# Editing a minibinder against a phage gp6-like head-tail connector protein

Target, the phage gp6-like head-tail connector protein: MDELLKEFKARMKIYHSSEDDNLKMILAASKEEIQSLVGMFDLTEYPRGKELIFERGRYAYNDQLEYFYPNFQESILNISIDLMSAGEDNGN

Starting design, a minibinder of 86 residues: SPQRLRELIEFYERLARQHQGNLDKLGVTERELAEANAAIAAGPTGKLKRRRSFLENLRDFIRKLIGIYEELMADTTRKIEAEIAQ

In silico complex, binder last:
């Protein structure tokens, strides 16, 4: 979490620590919701999924979360399909 | 404000268009799943079973997305109603 928060703050260009507890809560909710929606993935091995977590977090931080889903609908769909296909490559 | 109301209505219309697109995708997916099931019944293969599994997962995902859009549209409707009441 602390490494994810540092990366998120750098991306957001937030250079103070006064909102760190709020930002951690936003990131935790974003990670849980994205992985529940598209499937589990390793953040270090799947940058596209991590980007989706960060973008949902950015929208939540800016009080615009309702716009995240329609703006990222195609990305969410494509990532979910990628994760489904990766799980099937080992079998029949 | 009239501007806020217009913005909410435009957002609702965007949500409704994407929601209809998701419903259309679900319909196509369910048809393809029925075809895969019929093909498996006629002559099961590993390839057909993998296609069925993929389609079942896709159907389940699209259903989740449909639920999200239903909640967003309900929330937006409540905002529109609140704006009109002012």
């Amino acid at each position: 979490m602390d490494e994810l928060l540092k990366e998120f703050k750098a991306r957001m260009k937030i250079y103070h620590s006064s909102e760190d507890d709020n930002l951690k809560m936003i990131l935790a909710a974003s990670k849980e919701e994205i992985q529940s929606l598209v499937g589990m993935f390793d953040l270090t091995e799947y940058p596209r999924g991590k980007e989706l977590i960060f973008e949902r977090g950015r929208y939540a931080y800016n009080d615009q979360l309702e716009y995240f889903y329609p703006n990222f609908q195609e990305s969410i769909l494509n990532i979910s399909i990628d994760l489904m296909s990766a799980g099937e490559d080992n079998g029949n | 404000s009239p501007q806020r109301l217009r913005e909410l209505i435009e957002f609702y219309e965007r949500l409704a268009r994407q929601h209809q697109g998701n419903l259309d995708k679900l319909g196509v997916t369910e048809r393809e799943l029925a075809e895969a099931n019929a093909a498996i019944a006629a002559g099961p293969t590993g390839k057909l079973k993998r296609r069925r599994s993929f389609l079942e997962n896709l159907r389940d995902f699209i259903r989740k997305l449909i639920g999200i859009y239903e909640e967003l549209m309900a929330d937006t409707t409540r905002k529109i109603e609140a704006e009109i009441a002012q």

All effects on binding described here were inferred from computed structures of the complex and computed assessments of their interfaces, not measured.

## The site

The site lay mainly on target helices. From the binder's first helix, Phe11, Arg14, Leu15 and Gln18 gathered around target Pro70, while Asn22 hydrogen-bonded to target Gln73. From the second helix, Phe61 rested on a largely hydrophobic patch formed by target Leu37, Ile76, Leu77, Ser80 and Met84. Binder Phe54, Asn57 and Leu58 met target Met84 on one side of that patch, and binder Leu72 and Lys79 reached target Glu66 at the other end of the site.

Each round made edits to the parent, meaning the best binder so far, and was compared with it. Edits always refer to binder residues.

## Round 1: p.Phe61Tyr + p.Leu65Tyr

The two tyrosines ranked far lower than the parent. Binder Phe61 had occupied the hydrophobic patch, and Leu65 had grazed target Gln73; the variant could not be placed reliably. Burying a hydroxyl or crowding in another ring may have been costly, but the two effects could not be separated.

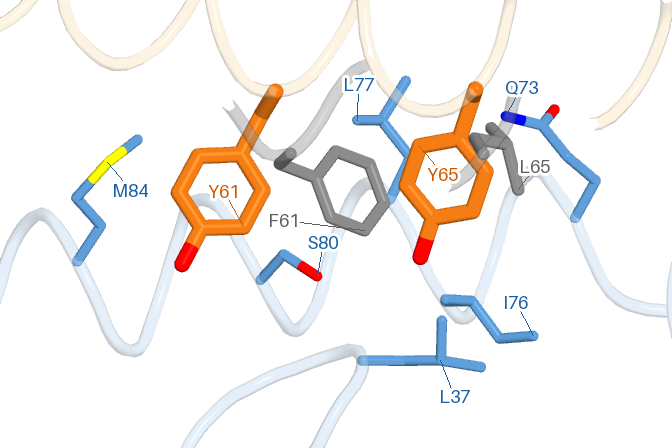
The edits p.Phe61Tyr + p.Leu65Tyr, with old side chains gray, new ones orange, and target Leu37, Gln73, Ile76, Leu77, Ser80 and Met84 blue. Dashes in these pictures mark polar contacts in a single prediction; a bond that most other predictions lack is treated as absent in the text.

## Round 2: p.Phe54Lys + p.Asn57Lys

This pair left the ranking essentially unchanged, and the parent was retained. Binder Lys54 gave up the ring's contacts with target Ile81 and Met84 but formed a salt bridge to target Glu88. Binder Lys57 still touched target Met84. The new charge pairing plausibly offset the lost hydrophobic contact.

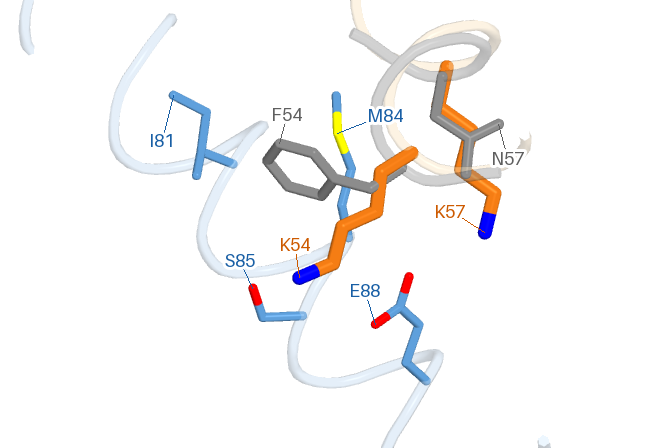
The edits p.Phe54Lys + p.Asn57Lys beside target Ile81, Met84, Ser85 and Glu88.

## Round 3: p.Arg14Phe + p.Phe61His

The variant underperformed badly in silico, and no dependable complex emerged. Binder Arg14 had hydrogen-bonded to target Asn71 and the backbone of target Pro70, which a phenylalanine side chain cannot do. Histidine also made position 61 more polar. Either change could have been responsible.

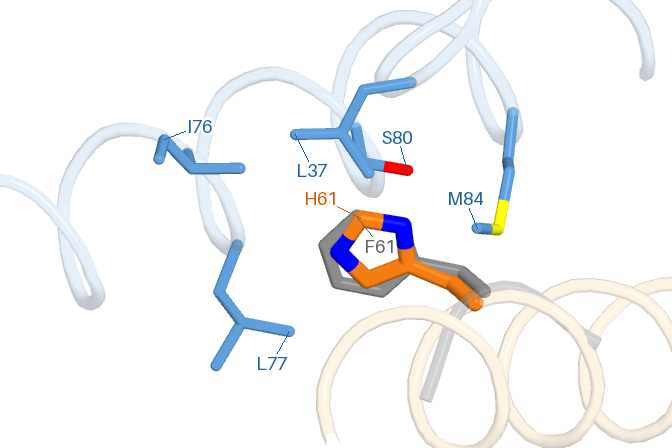
The edit p.Phe61His, overlaid on the parent's pose, near target Leu37, Ile76, Leu77 and Met84.

## Round 4: p.Phe54Met + p.Asn57Arg

With these edits the modelled interaction got stronger, and both were carried forward. Binder Met54 and Arg57 each lay against target Met84, although the old ring's contacts with target Ile81 and Glu88 disappeared. Elsewhere, binder Tyr69 gained a hydrogen bond to target Gln73, and binder Phe61 lost touch with target Met84. Flexible chains may have fitted this edge better, but the contacts offered no clear explanation.

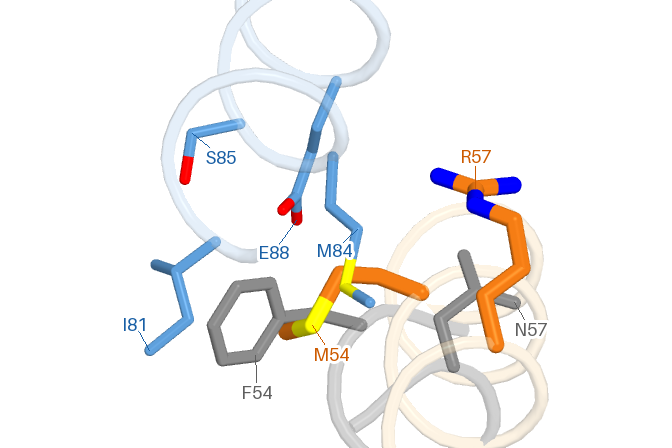
The edits p.Phe54Met + p.Asn57Arg with target Ile81, Met84, Ser85 and Glu88.

## Round 5: p.Tyr69Gln + p.Leu72Phe

This design fell far below its parent in rank. Binder Tyr69 had leaned on and hydrogen-bonded to target Gln73, while binder Leu72 had touched target Glu66 and the target's own Tyr69. The new binding mode was uncertain, so a lost ring at 69 and excess bulk at 72 remained only possible causes.

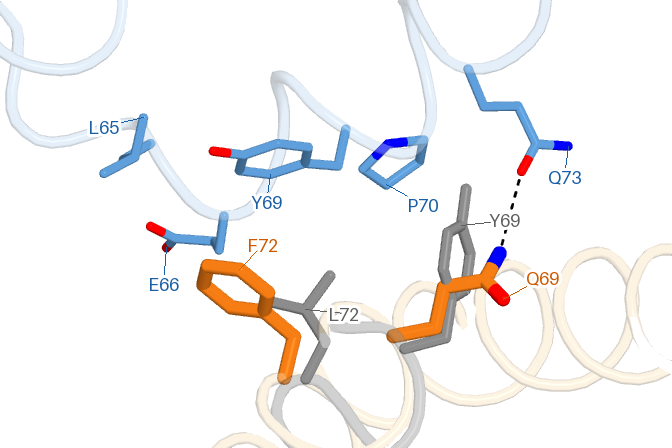
The edits p.Tyr69Gln + p.Leu72Phe facing target Glu66, Tyr69, Pro70 and Gln73.

## Round 6: p.Leu15Met + p.Phe61Met

Two methionines made the modelled interaction much weaker. Binder Leu15 had touched target Pro70, and Phe61 the hydrophobic patch, but their replacements could not be located with confidence. Both edits preserved nonpolar character, which suggested that shape or rigidity also mattered at one or both positions.

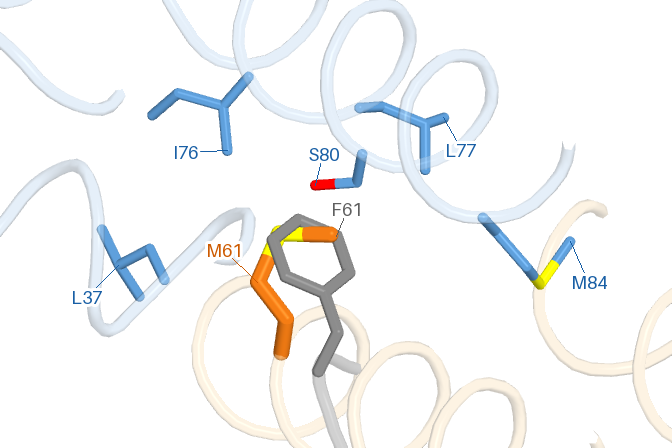
The edit p.Phe61Met among target Leu37, Ile76, Leu77, Ser80 and Met84.

## Round 7: p.Leu65His + p.Tyr69Lys

The pair ranked far lower and gave no trustworthy arrangement on the target. In the parent, binder Leu65 had only brushed target Gln73, whereas binder Tyr69 had engaged it more fully. Polar or charged replacements may have disrupted the largely hydrophobic face of the second helix.

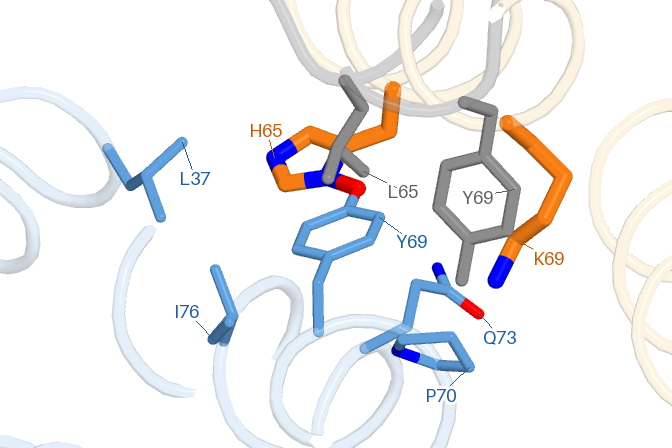
The edits p.Leu65His + p.Tyr69Lys near target Leu37, Tyr69, Pro70, Gln73 and Ile76.

## Round 8: p.Asn22Trp + p.Tyr69Phe

This variant outperformed the parent in silico and replaced it. Binder Trp22 kept a hydrogen bond to target Gln73 and added packing against target Gln73 and Leu77, while binder Lys25 lost its contact with that leucine. Binder Phe69 gave up tyrosine's hydrogen bond but touched target Pro70 as well as Gln73.

Tryptophan combines a hydrogen-bond donor with a broad nonpolar ring, which probably suited a spot where glutamine and leucine lay side by side. Neither edit could be credited alone.

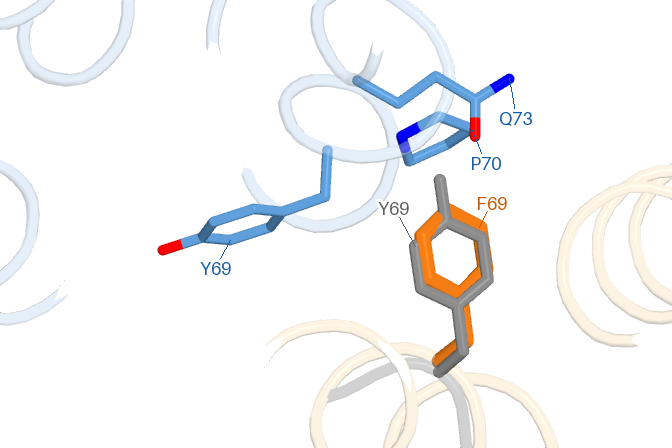
The edit p.Tyr69Phe beside target Tyr69, Pro70 and Gln73.

## Round 9: p.Met54Thr + p.Lys64Ser

The modelled interaction weakened sharply with these edits, leaving the binder's placement unresolved. Binder Met54 had reached target Met84, and binder Lys64 had lain along target Leu37 while hydrogen-bonding to the backbone of target Ser36. Threonine and serine were probably too short to span those distances.

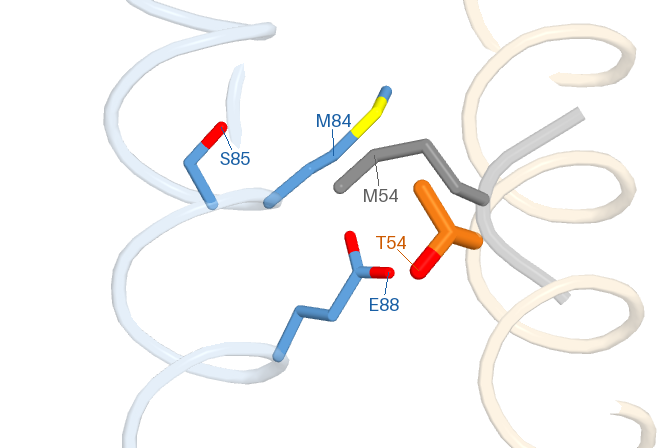
The edit p.Met54Thr with target Met84, Ser85 and Glu88.

## Round 10: p.Phe11Trp + p.Phe61Gln

A large drop in rank followed this pair, and no convincing complex was predicted. Binder Phe11 had fitted against target Glu66, Tyr67 and Pro70, where tryptophan may have been too large. Glutamine at 61 would have presented a polar amide to a mostly nonpolar surface.

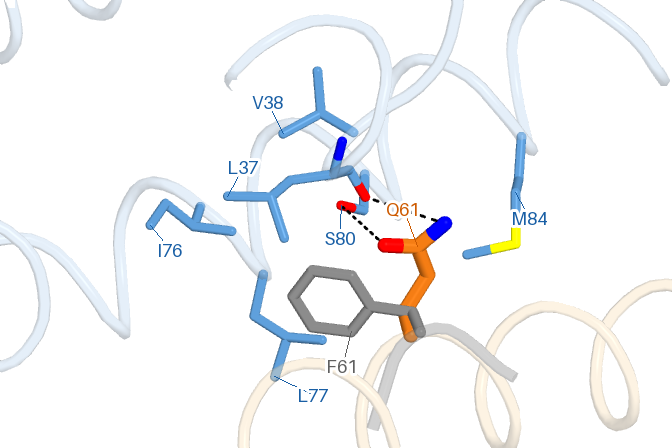
The edit p.Phe61Gln among target Leu37, Val38, Ile76, Leu77 and Met84.

## Round 11: p.Arg57Lys + p.Leu72Met

These conservative edits underperformed by a wide margin in silico. Binder Arg57 had touched target Met84, and Leu72 target Glu66; the new contacts could not be assigned. Lysine at 57 had been tolerated in round 2, which cast suspicion on Met72, although the surrounding sequence had since changed.

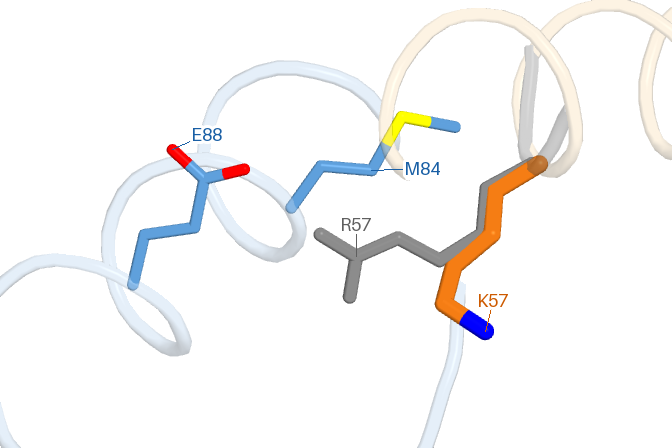
The edit p.Arg57Lys, superimposed on the parent's pose, with target Met84 and Glu88.

## Round 12: p.Arg57Val + p.Leu58Phe

The design ranked far lower than the parent. Both binder positions still touched target Met84, and Phe58 also reached target Leu77, so the contacts did not account for the decline. Valine's low helix propensity or crowding by the new ring might have contributed.

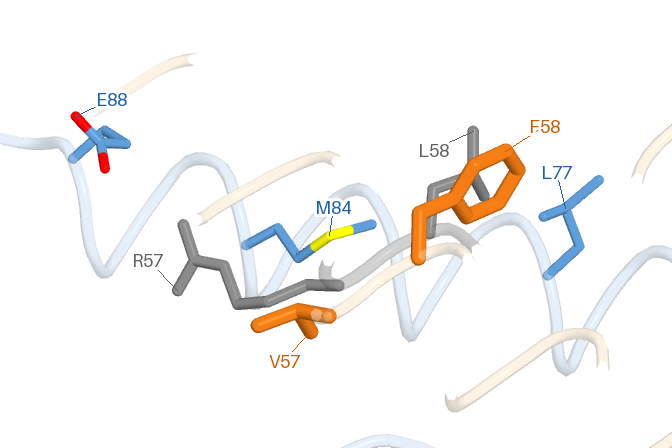
The edits p.Arg57Val + p.Leu58Phe beside target Leu77, Met84 and Glu88.

## Round 13: p.Lys64Arg + p.Phe69Leu

Here the modelled interaction became much weaker, with no reliable binding geometry. Binder Lys64 had engaged target Ser36 and Leu37, and binder Phe69 had covered target Pro70 and Gln73. Charge and hydrophobicity were preserved, so the bulkier tip of arginine or the loss of a flat ring may have mattered.

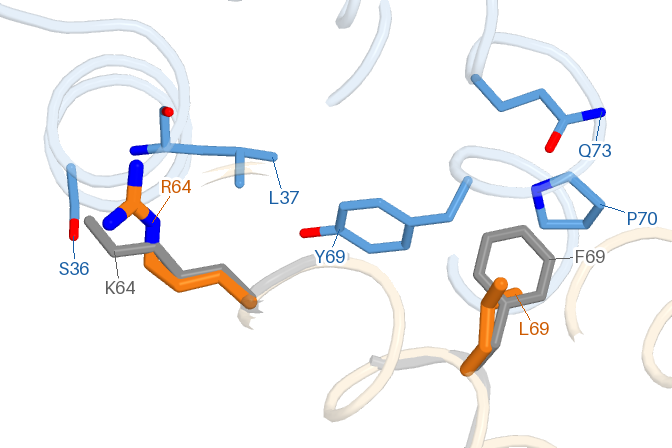
The edits p.Lys64Arg + p.Phe69Leu, overlaid on the parent's pose, near target Ser36, Leu37, Pro70 and Gln73.

## Round 14: p.Leu15Met + p.Met54His

This combination underperformed heavily in silico and could not be positioned with any certainty. The original binder residues had supplied nonpolar contact, Leu15 to target Pro70 and Met54 to target Met84. Histidine may have lacked the necessary reach, but p.Leu15Met had also appeared in round 6 and could have contributed to both declines.

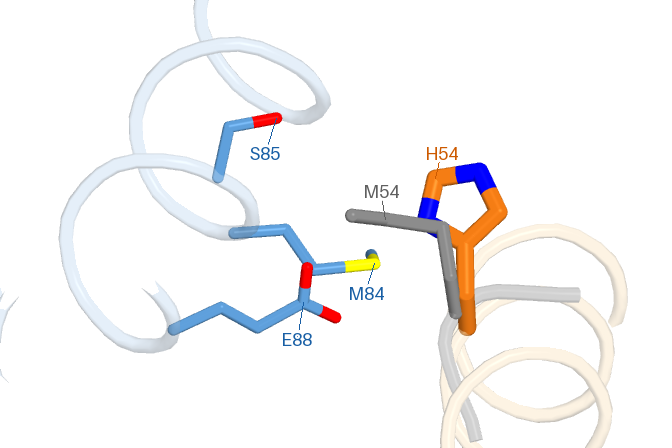
The edit p.Met54His next to target Met84, Ser85 and Glu88.

## Round 15: p.Gln18Tyr + p.Leu72Phe

Adding these two rings sent the design far down the ranking and left its orientation in doubt. Binder Gln18 had hydrogen-bonded to the backbone of target Pro70, a geometry tyrosine was unlikely to reproduce. As in round 5, phenylalanine may also have fitted poorly where binder Leu72 had met target Glu66.

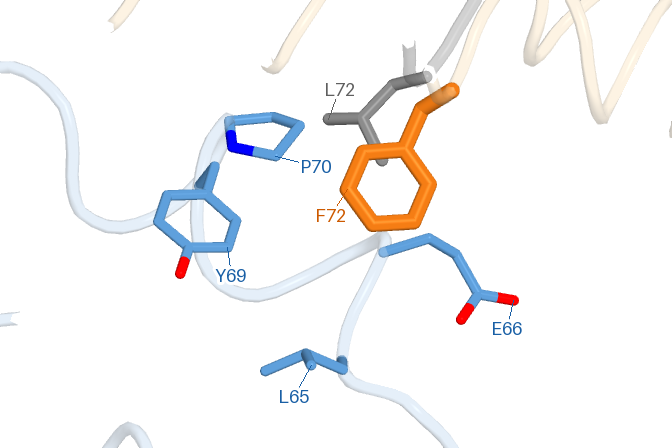
The edit p.Leu72Phe facing target Leu65, Glu66, Tyr69 and Pro70.

## Round 16: p.Arg50Lys + p.Phe69Trp

The variant ranked lower, and the parent stayed. Binder position 50 only skimmed target Glu88 with either side chain. Binder Trp69 kept contact with target Gln73 but exchanged target Pro70 for target Tyr69. Although binder Phe61, Leu65 and Leu72 gained contacts, Trp22 lost its hydrogen bond to target Gln73 and Lys64 its packing against target Leu37. The larger ring may have shifted the interface.

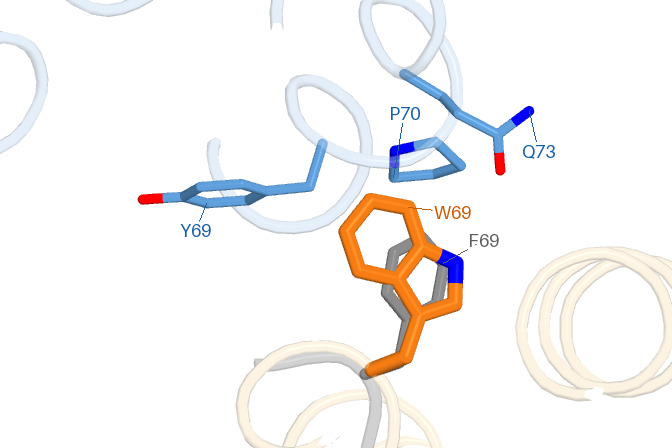
The edit p.Phe69Trp with target Tyr69, Pro70 and Gln73.

## Round 17: p.Pro2Arg + p.Phe61Leu

This pair ranked far higher and became the parent. Binder position 2 made no persistent target contact before or after. Binder Leu61 retained contact with target Leu37 and Leu77 but not Ile76 or Ser80. Meanwhile, binder Leu65 reached target Ile76, and binder Leu72 met target Tyr69.

A compact, branched, nonpolar residue at 61 may have let the helix settle more evenly, and tyrosine, histidine, methionine and glutamine all lack that combination. An indirect contribution from Arg2 could not be excluded.

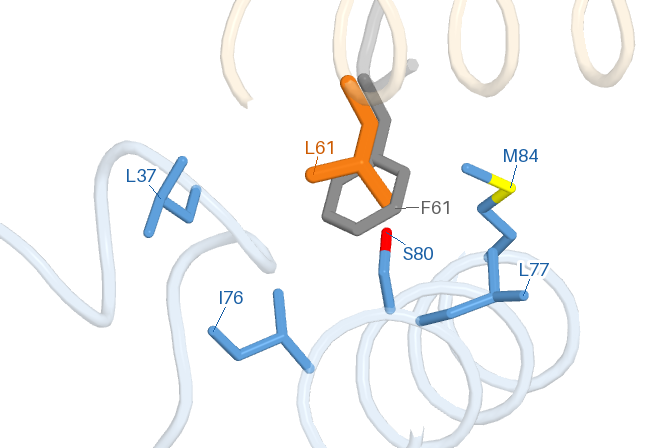
The edit p.Phe61Leu among target Leu37, Ile76, Leu77, Ser80 and Met84.

## Round 18: p.Arg14Tyr + p.Arg57Tyr

Replacing both arginines greatly weakened the modelled interaction. Binder Tyr57 added contact with target Ser80 and a hydrogen bond to the backbone of target Val38. However, binder Tyr14 lost arginine's hydrogen bonds to target Pro70 and Asn71, and binder Phe11 and Gln18 lost contact with that proline. The losses on the first helix apparently outweighed any gain on the second.

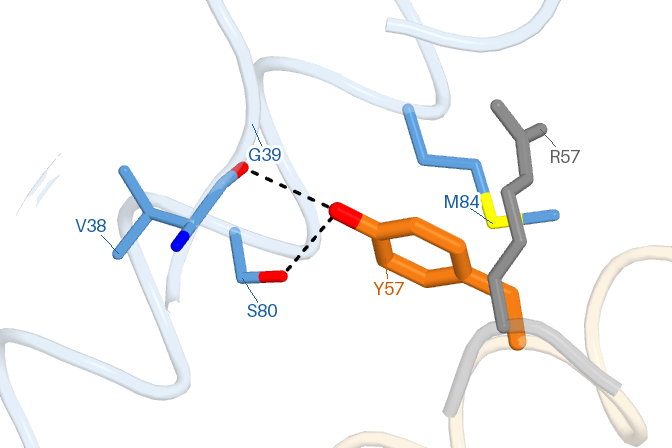
The edit p.Arg57Tyr near target Val38, Gly39, Ser80 and Met84.

## Round 19: p.Arg14Ser + p.Leu15Phe

The design underperformed its parent severely in silico. Binder Ser14 made no lasting target contact, although Phe15 still touched target Pro70. Binder Phe11 came away from target Glu66 and Pro70, and the Gln18 hydrogen bond moved from target Pro70 to Gln73. The resemblance to round 18 suggested that Arg14 had helped hold this cluster in place.

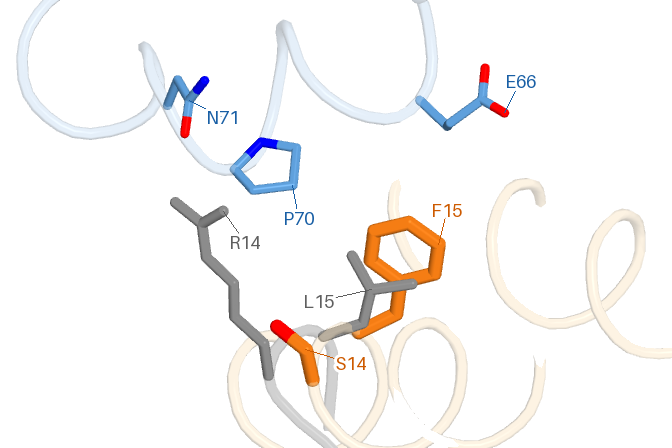
The edits p.Arg14Ser + p.Leu15Phe beside target Glu66, Pro70 and Asn71.

## The resulting design

The best design came from round 17 and carried p.Pro2Arg + p.Asn22Trp + p.Phe54Met + p.Asn57Arg + p.Phe61Leu + p.Tyr69Phe. It ranked far higher than the starting design, and its interface was predicted with confidence.

Final sequence: SRQRLRELIEFYERLARQHQGWLDKLGVTERELAEANAAIAAGPTGKLKRRRSMLERLRDLIRKLIGIFEELMADTTRKIEAEIAQ

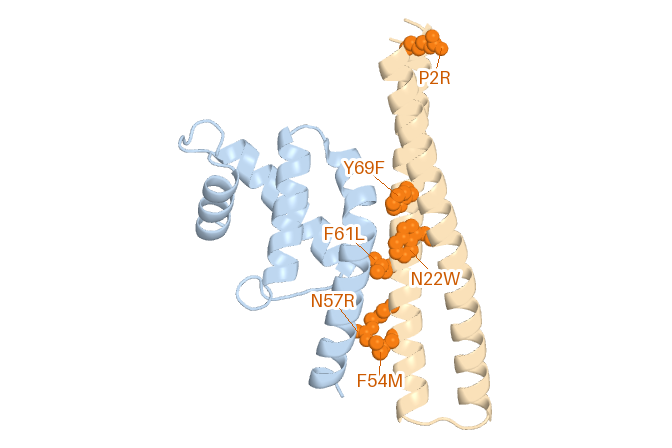
The whole final complex, with the target pale blue, the binder pale orange and side chains that differ from the start as orange spheres.

## What this target wants from a binder

Because edits came in pairs, preferences at single positions remained inferences. On the binder's first helix, the predictions favored Phe11 and Leu15 as nonpolar partners for target Pro70, with Arg14 and Gln18 donating hydrogen bonds to its backbone. They also favored Trp22, which combined a hydrogen bond to target Gln73 with cover for target Leu77.

On the second helix, they favored aliphatic residues, Leu61, Leu65, Ile68 and Leu72, along target Leu37, Tyr69, Ile76 and Leu77, and a plain aromatic ring at binder position 69. Long, flexible chains suited the edges: binder Met54 and Arg57 at target Met84, Lys64 at target Ser36, and Lys79, which was never edited, in a salt bridge with target Glu66.

The predictions disfavored variants with polar residues or methionine at binder position 61, replacements for Arg14, Leu15 or Leu72, nonaromatic residues or tryptophan at 69, and short chains at 54, 57 or 64. Overall, they favored side chains that fitted their own patch while leaving the hydrogen bonds around target Pro70 intact.